The starting design was a nanobody set against an ArsR regulatory protein from Actinomycetes. All structures and binding outcomes described here were computed, and none was measured.

Target sequence: MPEEVLAIINAIGNSARTEMLRHLSSRAMSTRELADAVGVEHSRILRHLAVLEDLDLVVADHPRGQRRGVGRVVLWTTNRKRVEELGRRWTDYATSRRPSSAAQD

Starting nanobody: QVQLVESGGGLVQPRGSLRLSCAASGFTDDILVMSWYRQAPGKEREMVSTIFVQTGSTNYSDSVKGRFTISRDNAKNTVYLHMNSLKPEDTAVYYCNARDSSSSPWGQGTQVTVSS

A model of the two together, with the target as the first chain:
């Protein structure tokens, strides 16, 4: 199994992370807003965001190293194009199709 | 080569206005976030404003809300910072940041000086 197909399974095989991607696709949200919307503890939201960010599935308004400070609120959104790309690669693998090398946007 | 080119800085009187521009070129992936940061002498670099390219959502630091507006030209990978009601406290070097999936380069900065 290709590494990127396995990465998709590991990322979206979690219901909380999938719901986070859905919420973050509709608007930018803070970690507290996400915790409330998904109904999970704030510390778990932070761990889920780290997993998603390492796969480039979410993006923050502050670069790493710029997220700390008094009164600083970091907002997050889903990287929709990255989610679509990984979804296509998973689908191609699951259906024994060659990767879509000529895809147009 | 990836480039971020800032322009529009200068000397302005209090309550004046400026428009900063940042043109991005050479990115191989789609740009996801474009931001303005600033750094005054002896202070840490701080976020001023950010725009999420895919959604158009924006964020502002409390110190600039209601006075500054970020906008983007969708066709040109160019972000603007419209700065109104300028104060001496806004004096800083303003930096553009743009991020794609793999990189987060910074511009060289443009000086904004608001006379006291």
């Amino acid at each position: 199994m290709p590494e990127e197909v396995l990465a998709i399974i590991n990322a979206i095989g979690n219901s909380a992370r999938t719901e986070m991607l859905r919420h973050l696709s509709s608007r930018a949200m803070s970690t507290r807003e996400l915790a409330d919307a998904v109904g999970v503890e704030h510390s778990r939201i932070l761990r889920h965001l780290a997993v998603l960010e390492d796969l480039d599935l979410v993006v923050a308004d502050h670069p790493r190293g710029q997220r700390r400070g008094v009164g600083r609120v970091v907002l997050w959104t889903t990287n929709r194009k990255r989610v679509e790309e990984l979804g296509r690669r998973w689908t191609d693998y699951a259906t024994s199709r060659r990767p879509s090398s000529a895809a147009q946007d | 080569q990836v480039q971020l080119v800032e322009s529009g800085g200068g000397l302005v009187q209090p309550r004046g206005s400026l428009r900063l521009s940042c043109a991005a070129s050479g990115f191989t992936d789609d740009i996801l976030v474009m931001s303005w940061y600033r750094q005054a002498p002896g202070k840490e670099r701080e976020m001023v404003s950010t725009i999420f390219v895919q959604t158009g959502s924006t964020n502002y630091s409390d110190s600039v809300k209601g006075r500054f507006t970020i906008s983007r030209d969708n066709a040109k990978n160019t972000v603007y910072l419209h700065m109104n009601s300028l104060k001496p406290e806004d004096t800083a070097v303003y930096y553009c940041n743009a991020r794609d999936s793999s990189s987060s380069p910074w511009g060289q900065g443009t000086q904004v000086t608001v006379s006291s």

Numbering is sequential along each chain, with no antibody scheme, and residues belong to the binder unless marked as the target's.

CDR2 lay across the target's strands, where Phe52 packed against target Ala28, Val59, Ala60, Asp61, Leu75 and Thr77. Thr50 and Asn59 hydrogen-bonded to target Asp61, and Gln54 to target Asn79 and Arg80. In CDR1, Leu32 and Val33 rested on target Val59, and Asp30 formed a salt bridge with target Lys81. Framework residues Tyr37 and Met47 met the loop around target His62, while CDR3 reached target Ala60 through Arg99 and target Asp56 through Ser101. This was the first working design, the best so far, on which new mutations were made.

## Thr55 and Asn97

With phenylalanine in place of Thr55 and isoleucine in place of Asn97, the binder was predicted to grip the target far worse. Thr55 had only grazed target Ser25 and Arg80, and Asn97 target Pro63. The mutant could not be placed reliably, and neither mutation could be blamed individually.

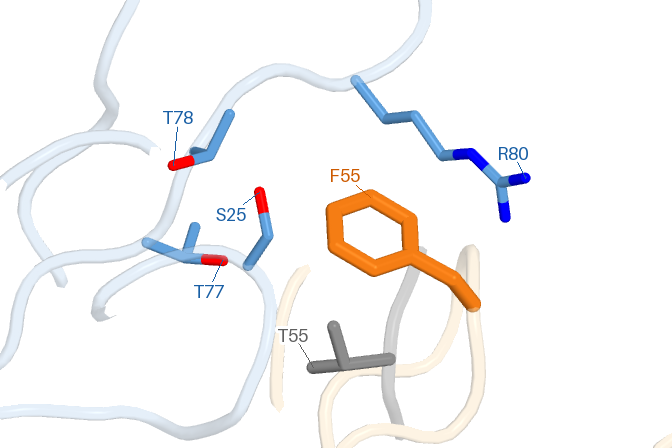
Phenylalanine (orange) in place of Thr55 (gray), near target Ser25 and Arg80 (blue). In every panel, a dashed line is a polar contact in that particular model; the text goes by what most predictions agree on, which may be fewer bonds.

## Asn59 and Ser101

Methionine in place of Asn59, with proline in place of Ser101, was computed to bind worse than the working design. Its position on the target was uncertain. Methionine cannot reproduce asparagine's hydrogen bond to target Asp61, and proline may have constrained CDR3 beside target Asp56; either could have mattered.

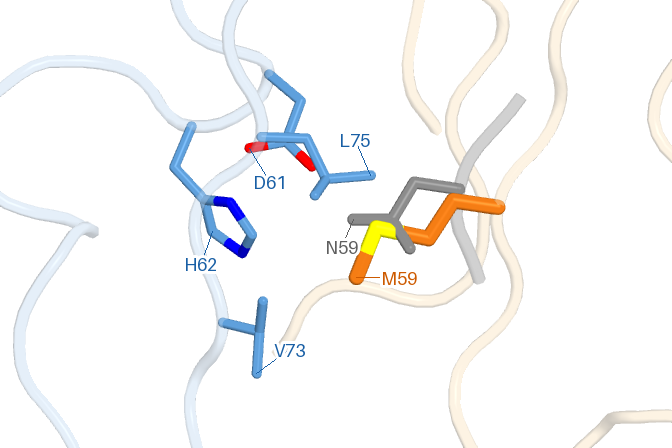
Methionine in place of Asn59, near target Asp61 and Leu75.

## Leu32

Phenylalanine was tried in place of Leu32, and modelled binding dropped. Leucine had packed against target Val59 and Asn79. No dependable complex emerged, perhaps because a rigid ring fitted that space poorly.

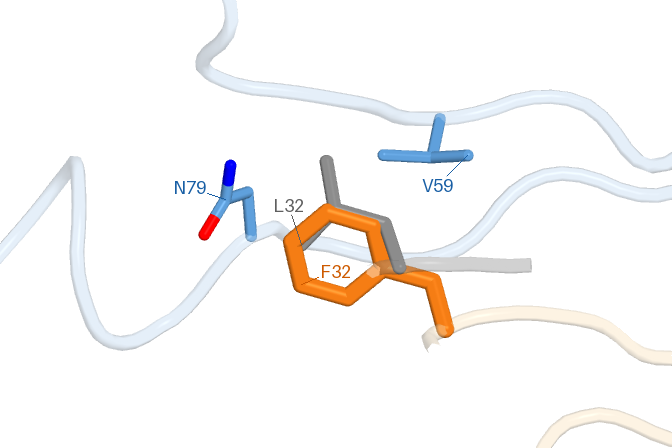
Phenylalanine in place of Leu32, near target Val59 and Asn79.

## Thr55

The variant with valine in place of Thr55 behaved as an improved binder in the prediction and became the working design. Valine settled against target Ser26 and Arg27, while Ser57 and Asn59 gained hydrogen bonds to the backbones of target Ala28 and Val73, respectively. Gln54 lost its bond to target Asn79, and some packing elsewhere disappeared. Since valine and threonine are similar in shape, the gain may have reflected a reseating of CDR2.

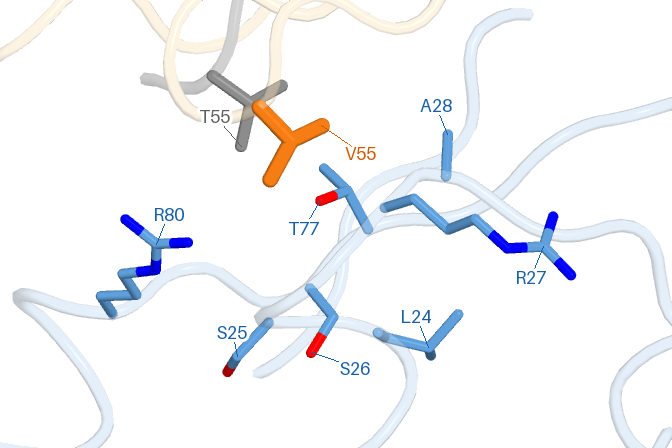
Valine in place of Thr55, near target Ser26, Arg27 and Ala28.

## Arg99

With lysine in place of Arg99, the binder was expected to grip better, and the mutation was carried forward. Arginine's hydrogen bond to the backbone of target Ala60 gave way to a light touch on target Val59 and Ala60, and Tyr37 regained contact with target Pro63. These contacts did not clearly explain the gain, though lysine keeps the charge with less bulk.

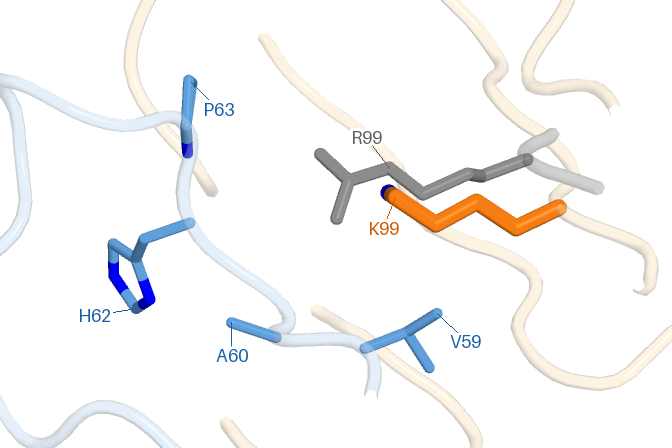
Lysine in place of Arg99, near target Val59 and Ala60.

## Val55

Arginine in place of Val55 came out far below the working design in predicted binding. The model found no convincing placement. A long, positive side chain probably suited neither the space valine had filled against target Ser26 nor the charge of target Arg27.

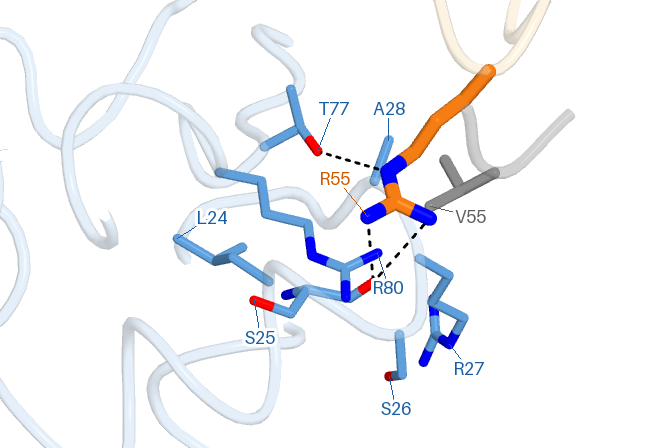
Arginine in place of Val55, near target Ser26, Arg27 and Arg80.

## Ser57 and Asn59

Leucine was tried in place of Ser57 together with isoleucine in place of Asn59, and computed binding fell steeply. The complex was left unresolved. Both original residues had hydrogen-bonded to the target, serine at Ala28 and asparagine at Asp61 and Val73, so nonpolar replacements plausibly removed anchors.

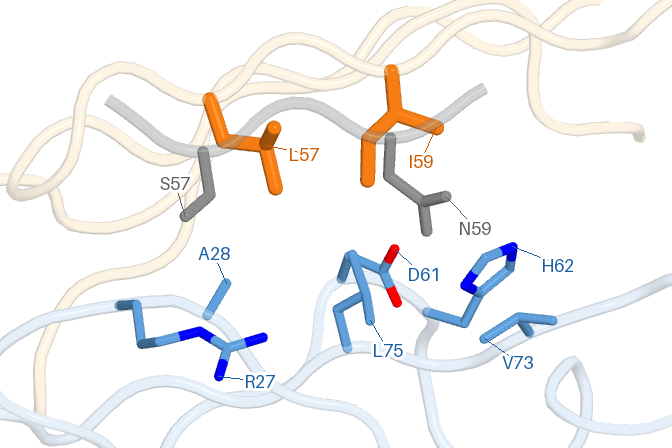
Leucine in place of Ser57 and isoleucine in place of Asn59, near target Ala28, Asp61 and Val73.

## Lys99

The variant with valine in place of Lys99 was modelled as a weaker binder. Valine packed on target Val59, which lysine had only brushed. That extra nonpolar contact apparently did not make up for losing lysine's charge or reach.

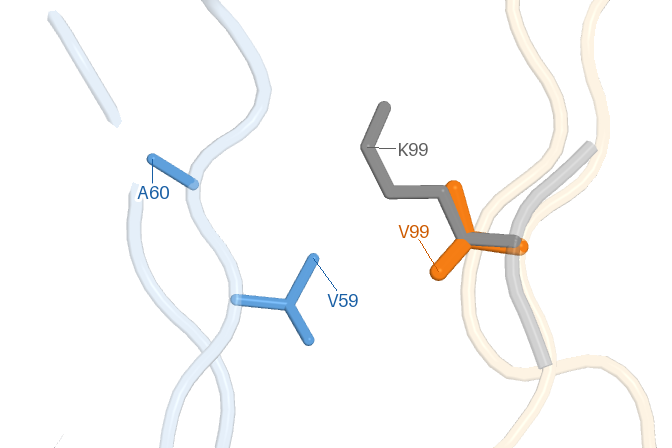
Valine in place of Lys99, near target Val59 and Ala60.

## Val55

With threonine back in place of Val55, the predicted grip was about the same, and valine stayed. Threonine packed on the same target residues, Ser26 and Arg27, while Gln54 picked up target Arg80 and Ser101 bonded to target Asn79. With Lys99 present, a small branched shape seemed to matter more than polarity here.

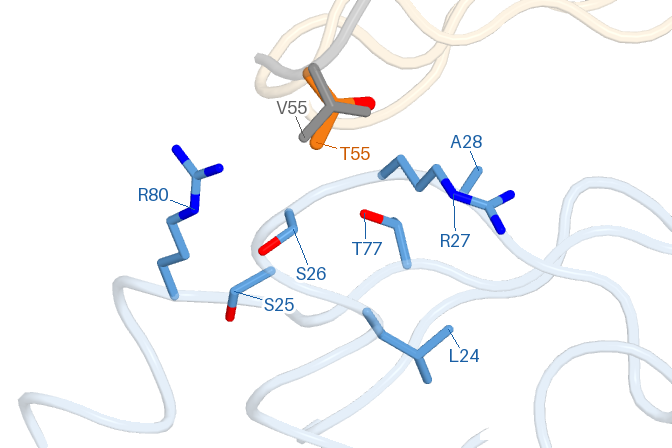
Threonine in place of Val55, near target Ser26 and Arg27.

## Asp30 and Phe52

Asparagine in place of Asp30, with tyrosine in place of Phe52, was predicted to bind far worse than the working design. No trustworthy arrangement was found. Asp30 had by then only skimmed target Lys81, whereas Phe52 was packed among several target residues, making the ring the likelier but unproven cause.

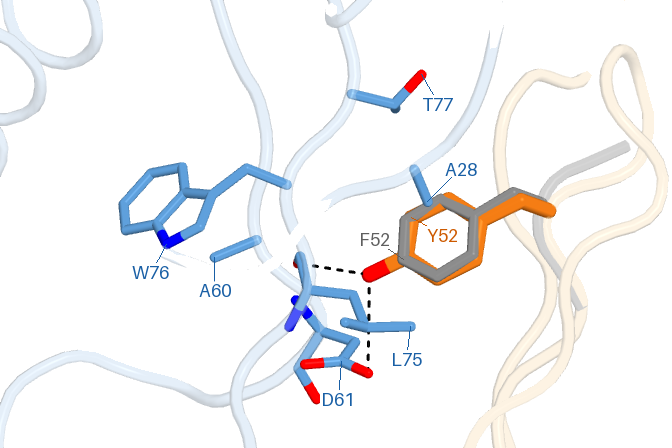
Tyrosine in place of Phe52, near target Ala28, Asp61, Leu75 and Thr77.

## Ser102 and Ser104

Tyrosine was tried in place of Ser102 along with arginine in place of Ser104; modelled binding rose, and both entered the working design. Neither serine had made steady contact. Tyr102 hydrogen-bonded to target Glu85, while Arg104 bonded to the backbone of target Ala60 and packed on target Pro63, despite the like charge of nearby target Arg67. Ser101 also bonded to target Asn79. Longer side chains seemingly extended the interface, though their separate contributions were unknown.

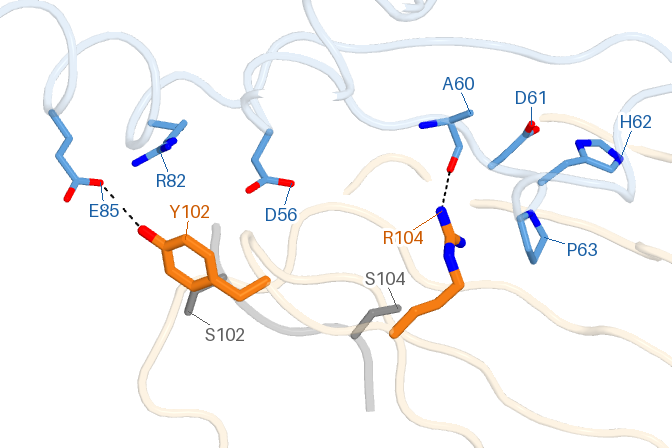
Tyrosine in place of Ser102 and arginine in place of Ser104, near target Ala60, Pro63 and Glu85.

## Ser57 and Asn59

The variant with tyrosine in place of Ser57 and lysine in place of Asn59 was computed to be a badly compromised binder. Lysine gained a salt bridge to target Asp61 and a hydrogen bond to target His62. However, tyrosine traded serine's bond with target Ala28 for packing on target Leu75, and Val33 and Thr50 came off target Asp61. The larger pair may have disturbed a close fit.

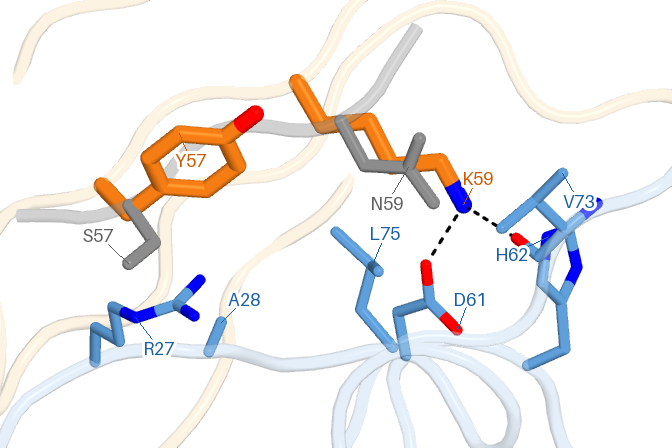
Tyrosine in place of Ser57 and lysine in place of Asn59, near target Ala28, Asp61 and Leu75.

## Phe52

With leucine in place of Phe52, the binder was expected to grip far worse. It had no well-defined position on the target. Leucine is hydrophobic too, but probably could not fill the ring's place among target Ala28, Asp61, Leu75 and Thr77.

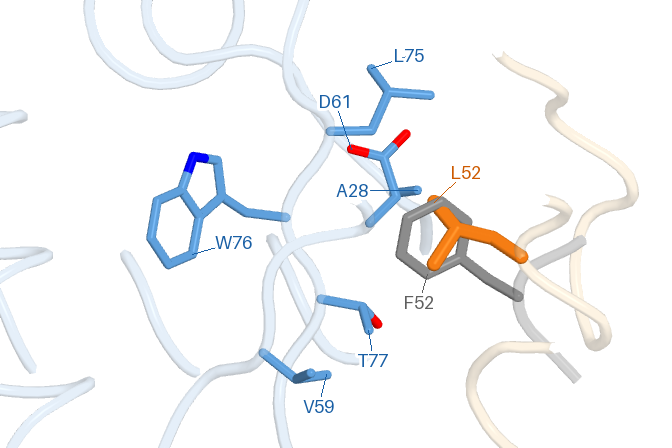
Leucine in place of Phe52, near target Ala28, Asp61, Leu75 and Thr77.

## Ser57

Lysine in place of Ser57 fell far short of the working design in predicted binding. It packed on target Ala28 and Leu75, but the hydrogen bond to the backbone of target Ala28 vanished, and Val55 left target Ser26. This suggested that serine's small size and hydroxyl both helped seat the loop.

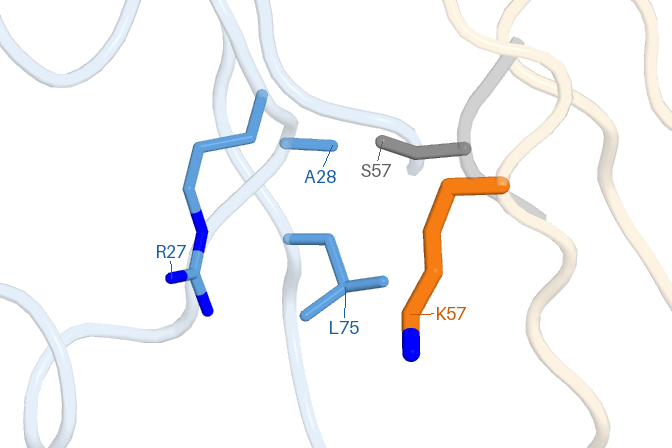
Lysine in place of Ser57, near target Arg27, Ala28 and Leu75.

## Lys99

Leucine was tried in place of Lys99, and computed binding dropped. It packed on target Val59, as lysine by then did, but Arg104 lost target Ala60 and Pro63, and Val33 lost target Asp61. A new contact between Asp62 and target Gly71 apparently did not compensate. As with valine, a branched nonpolar side chain seemed a poor substitute.

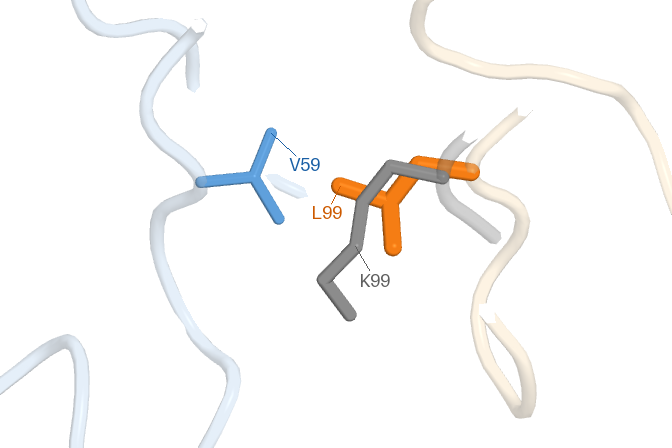
Leucine in place of Lys99, near target Val59.

## Ser101

The variant with phenylalanine in place of Ser101 behaved as a poorer binder in the model. The ring lay against target Lys81 and Arg82, and Asp30 regained its salt bridge, but serine's hydrogen bond to target Asn79 was gone. Leu32, Val33 and Arg104 also lost contacts along target Val59 to Asp61, suggesting that the added bulk shifted the binder.

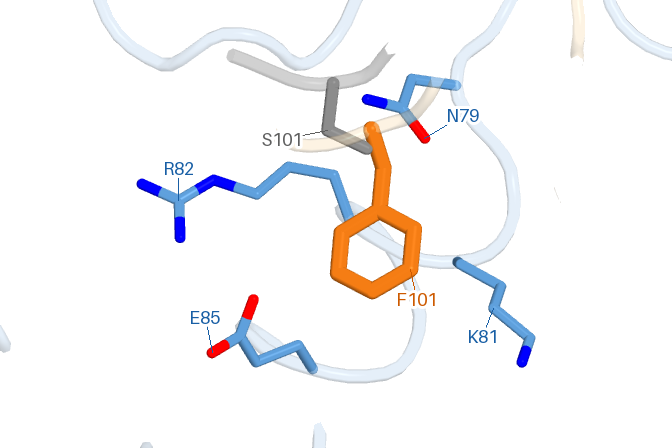
Phenylalanine in place of Ser101, near target Asn79, Lys81 and Arg82.

## Phe52

With tyrosine alone in place of Phe52, the predicted grip was far worse. The ring kept its neighbours and added hydrogen bonds to target Asp61 and the backbone of target Leu75, while Lys99 gained a salt bridge to target Asp56. Yet Ser57 lost its bond to target Ala28, and Leu32 and Val33 lost packing. Accommodating the hydroxyl may have displaced the surrounding contacts.

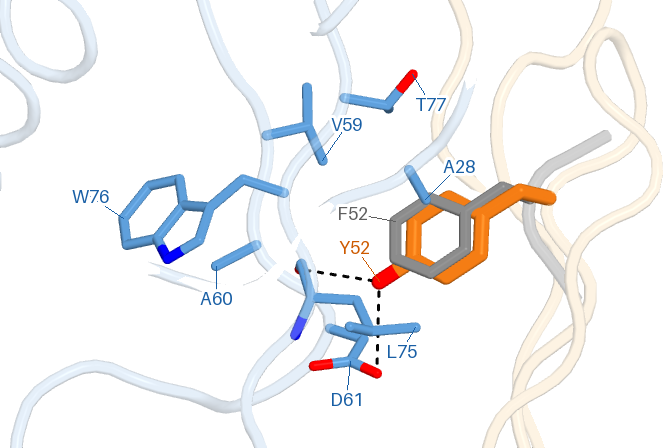
Tyrosine in place of Phe52, near target Ala28, Asp61, Leu75 and Thr77.

## What the predictions favored

The best design carried Val55, Lys99, Tyr102 and Arg104. It was predicted to bind far better than the start, with a confidently modelled interface.

Final nanobody: QVQLVESGGGLVQPRGSLRLSCAASGFTDDILVMSWYRQAPGKEREMVSTIFVQVGSTNYSDSVKGRFTISRDNAKNTVYLHMNSLKPEDTAVYYCNAKDSYSRPWGQGTQVTVSS

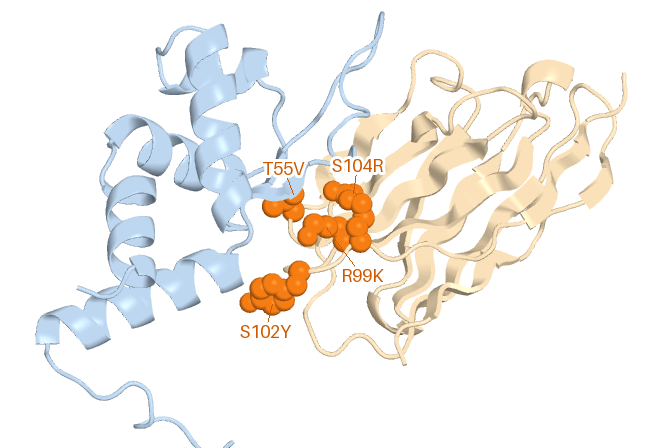
The final complex, with the target pale blue, the binder pale orange and the side chains that differ from the start as orange spheres.

The predictions favored a closely fitted CDR2: phenylalanine at 52 against the target's strands, a small branched residue at 55 against target Ser26 and Arg27, and serine at 57 bonding to the backbone of target Ala28. Asn59, bonded to target Asp61 and Val73, was also retained, though it was never mutated alone.

Around that core, they favored Leu32 and Lys99 on target Val59, Ser101 bonding to target Asn79, and the pair of Tyr102 and Arg104 reaching target Glu85 and Ala60. Asp29 supplied the final salt bridge to target Lys81 but went untested.

They disfavored bulk at 32, 55, 57 and 101, branched nonpolar residues at 99, and either leucine or tyrosine at 52. New hydrogen bonds or salt bridges did not ensure better predicted binding when existing contacts were lost along the way.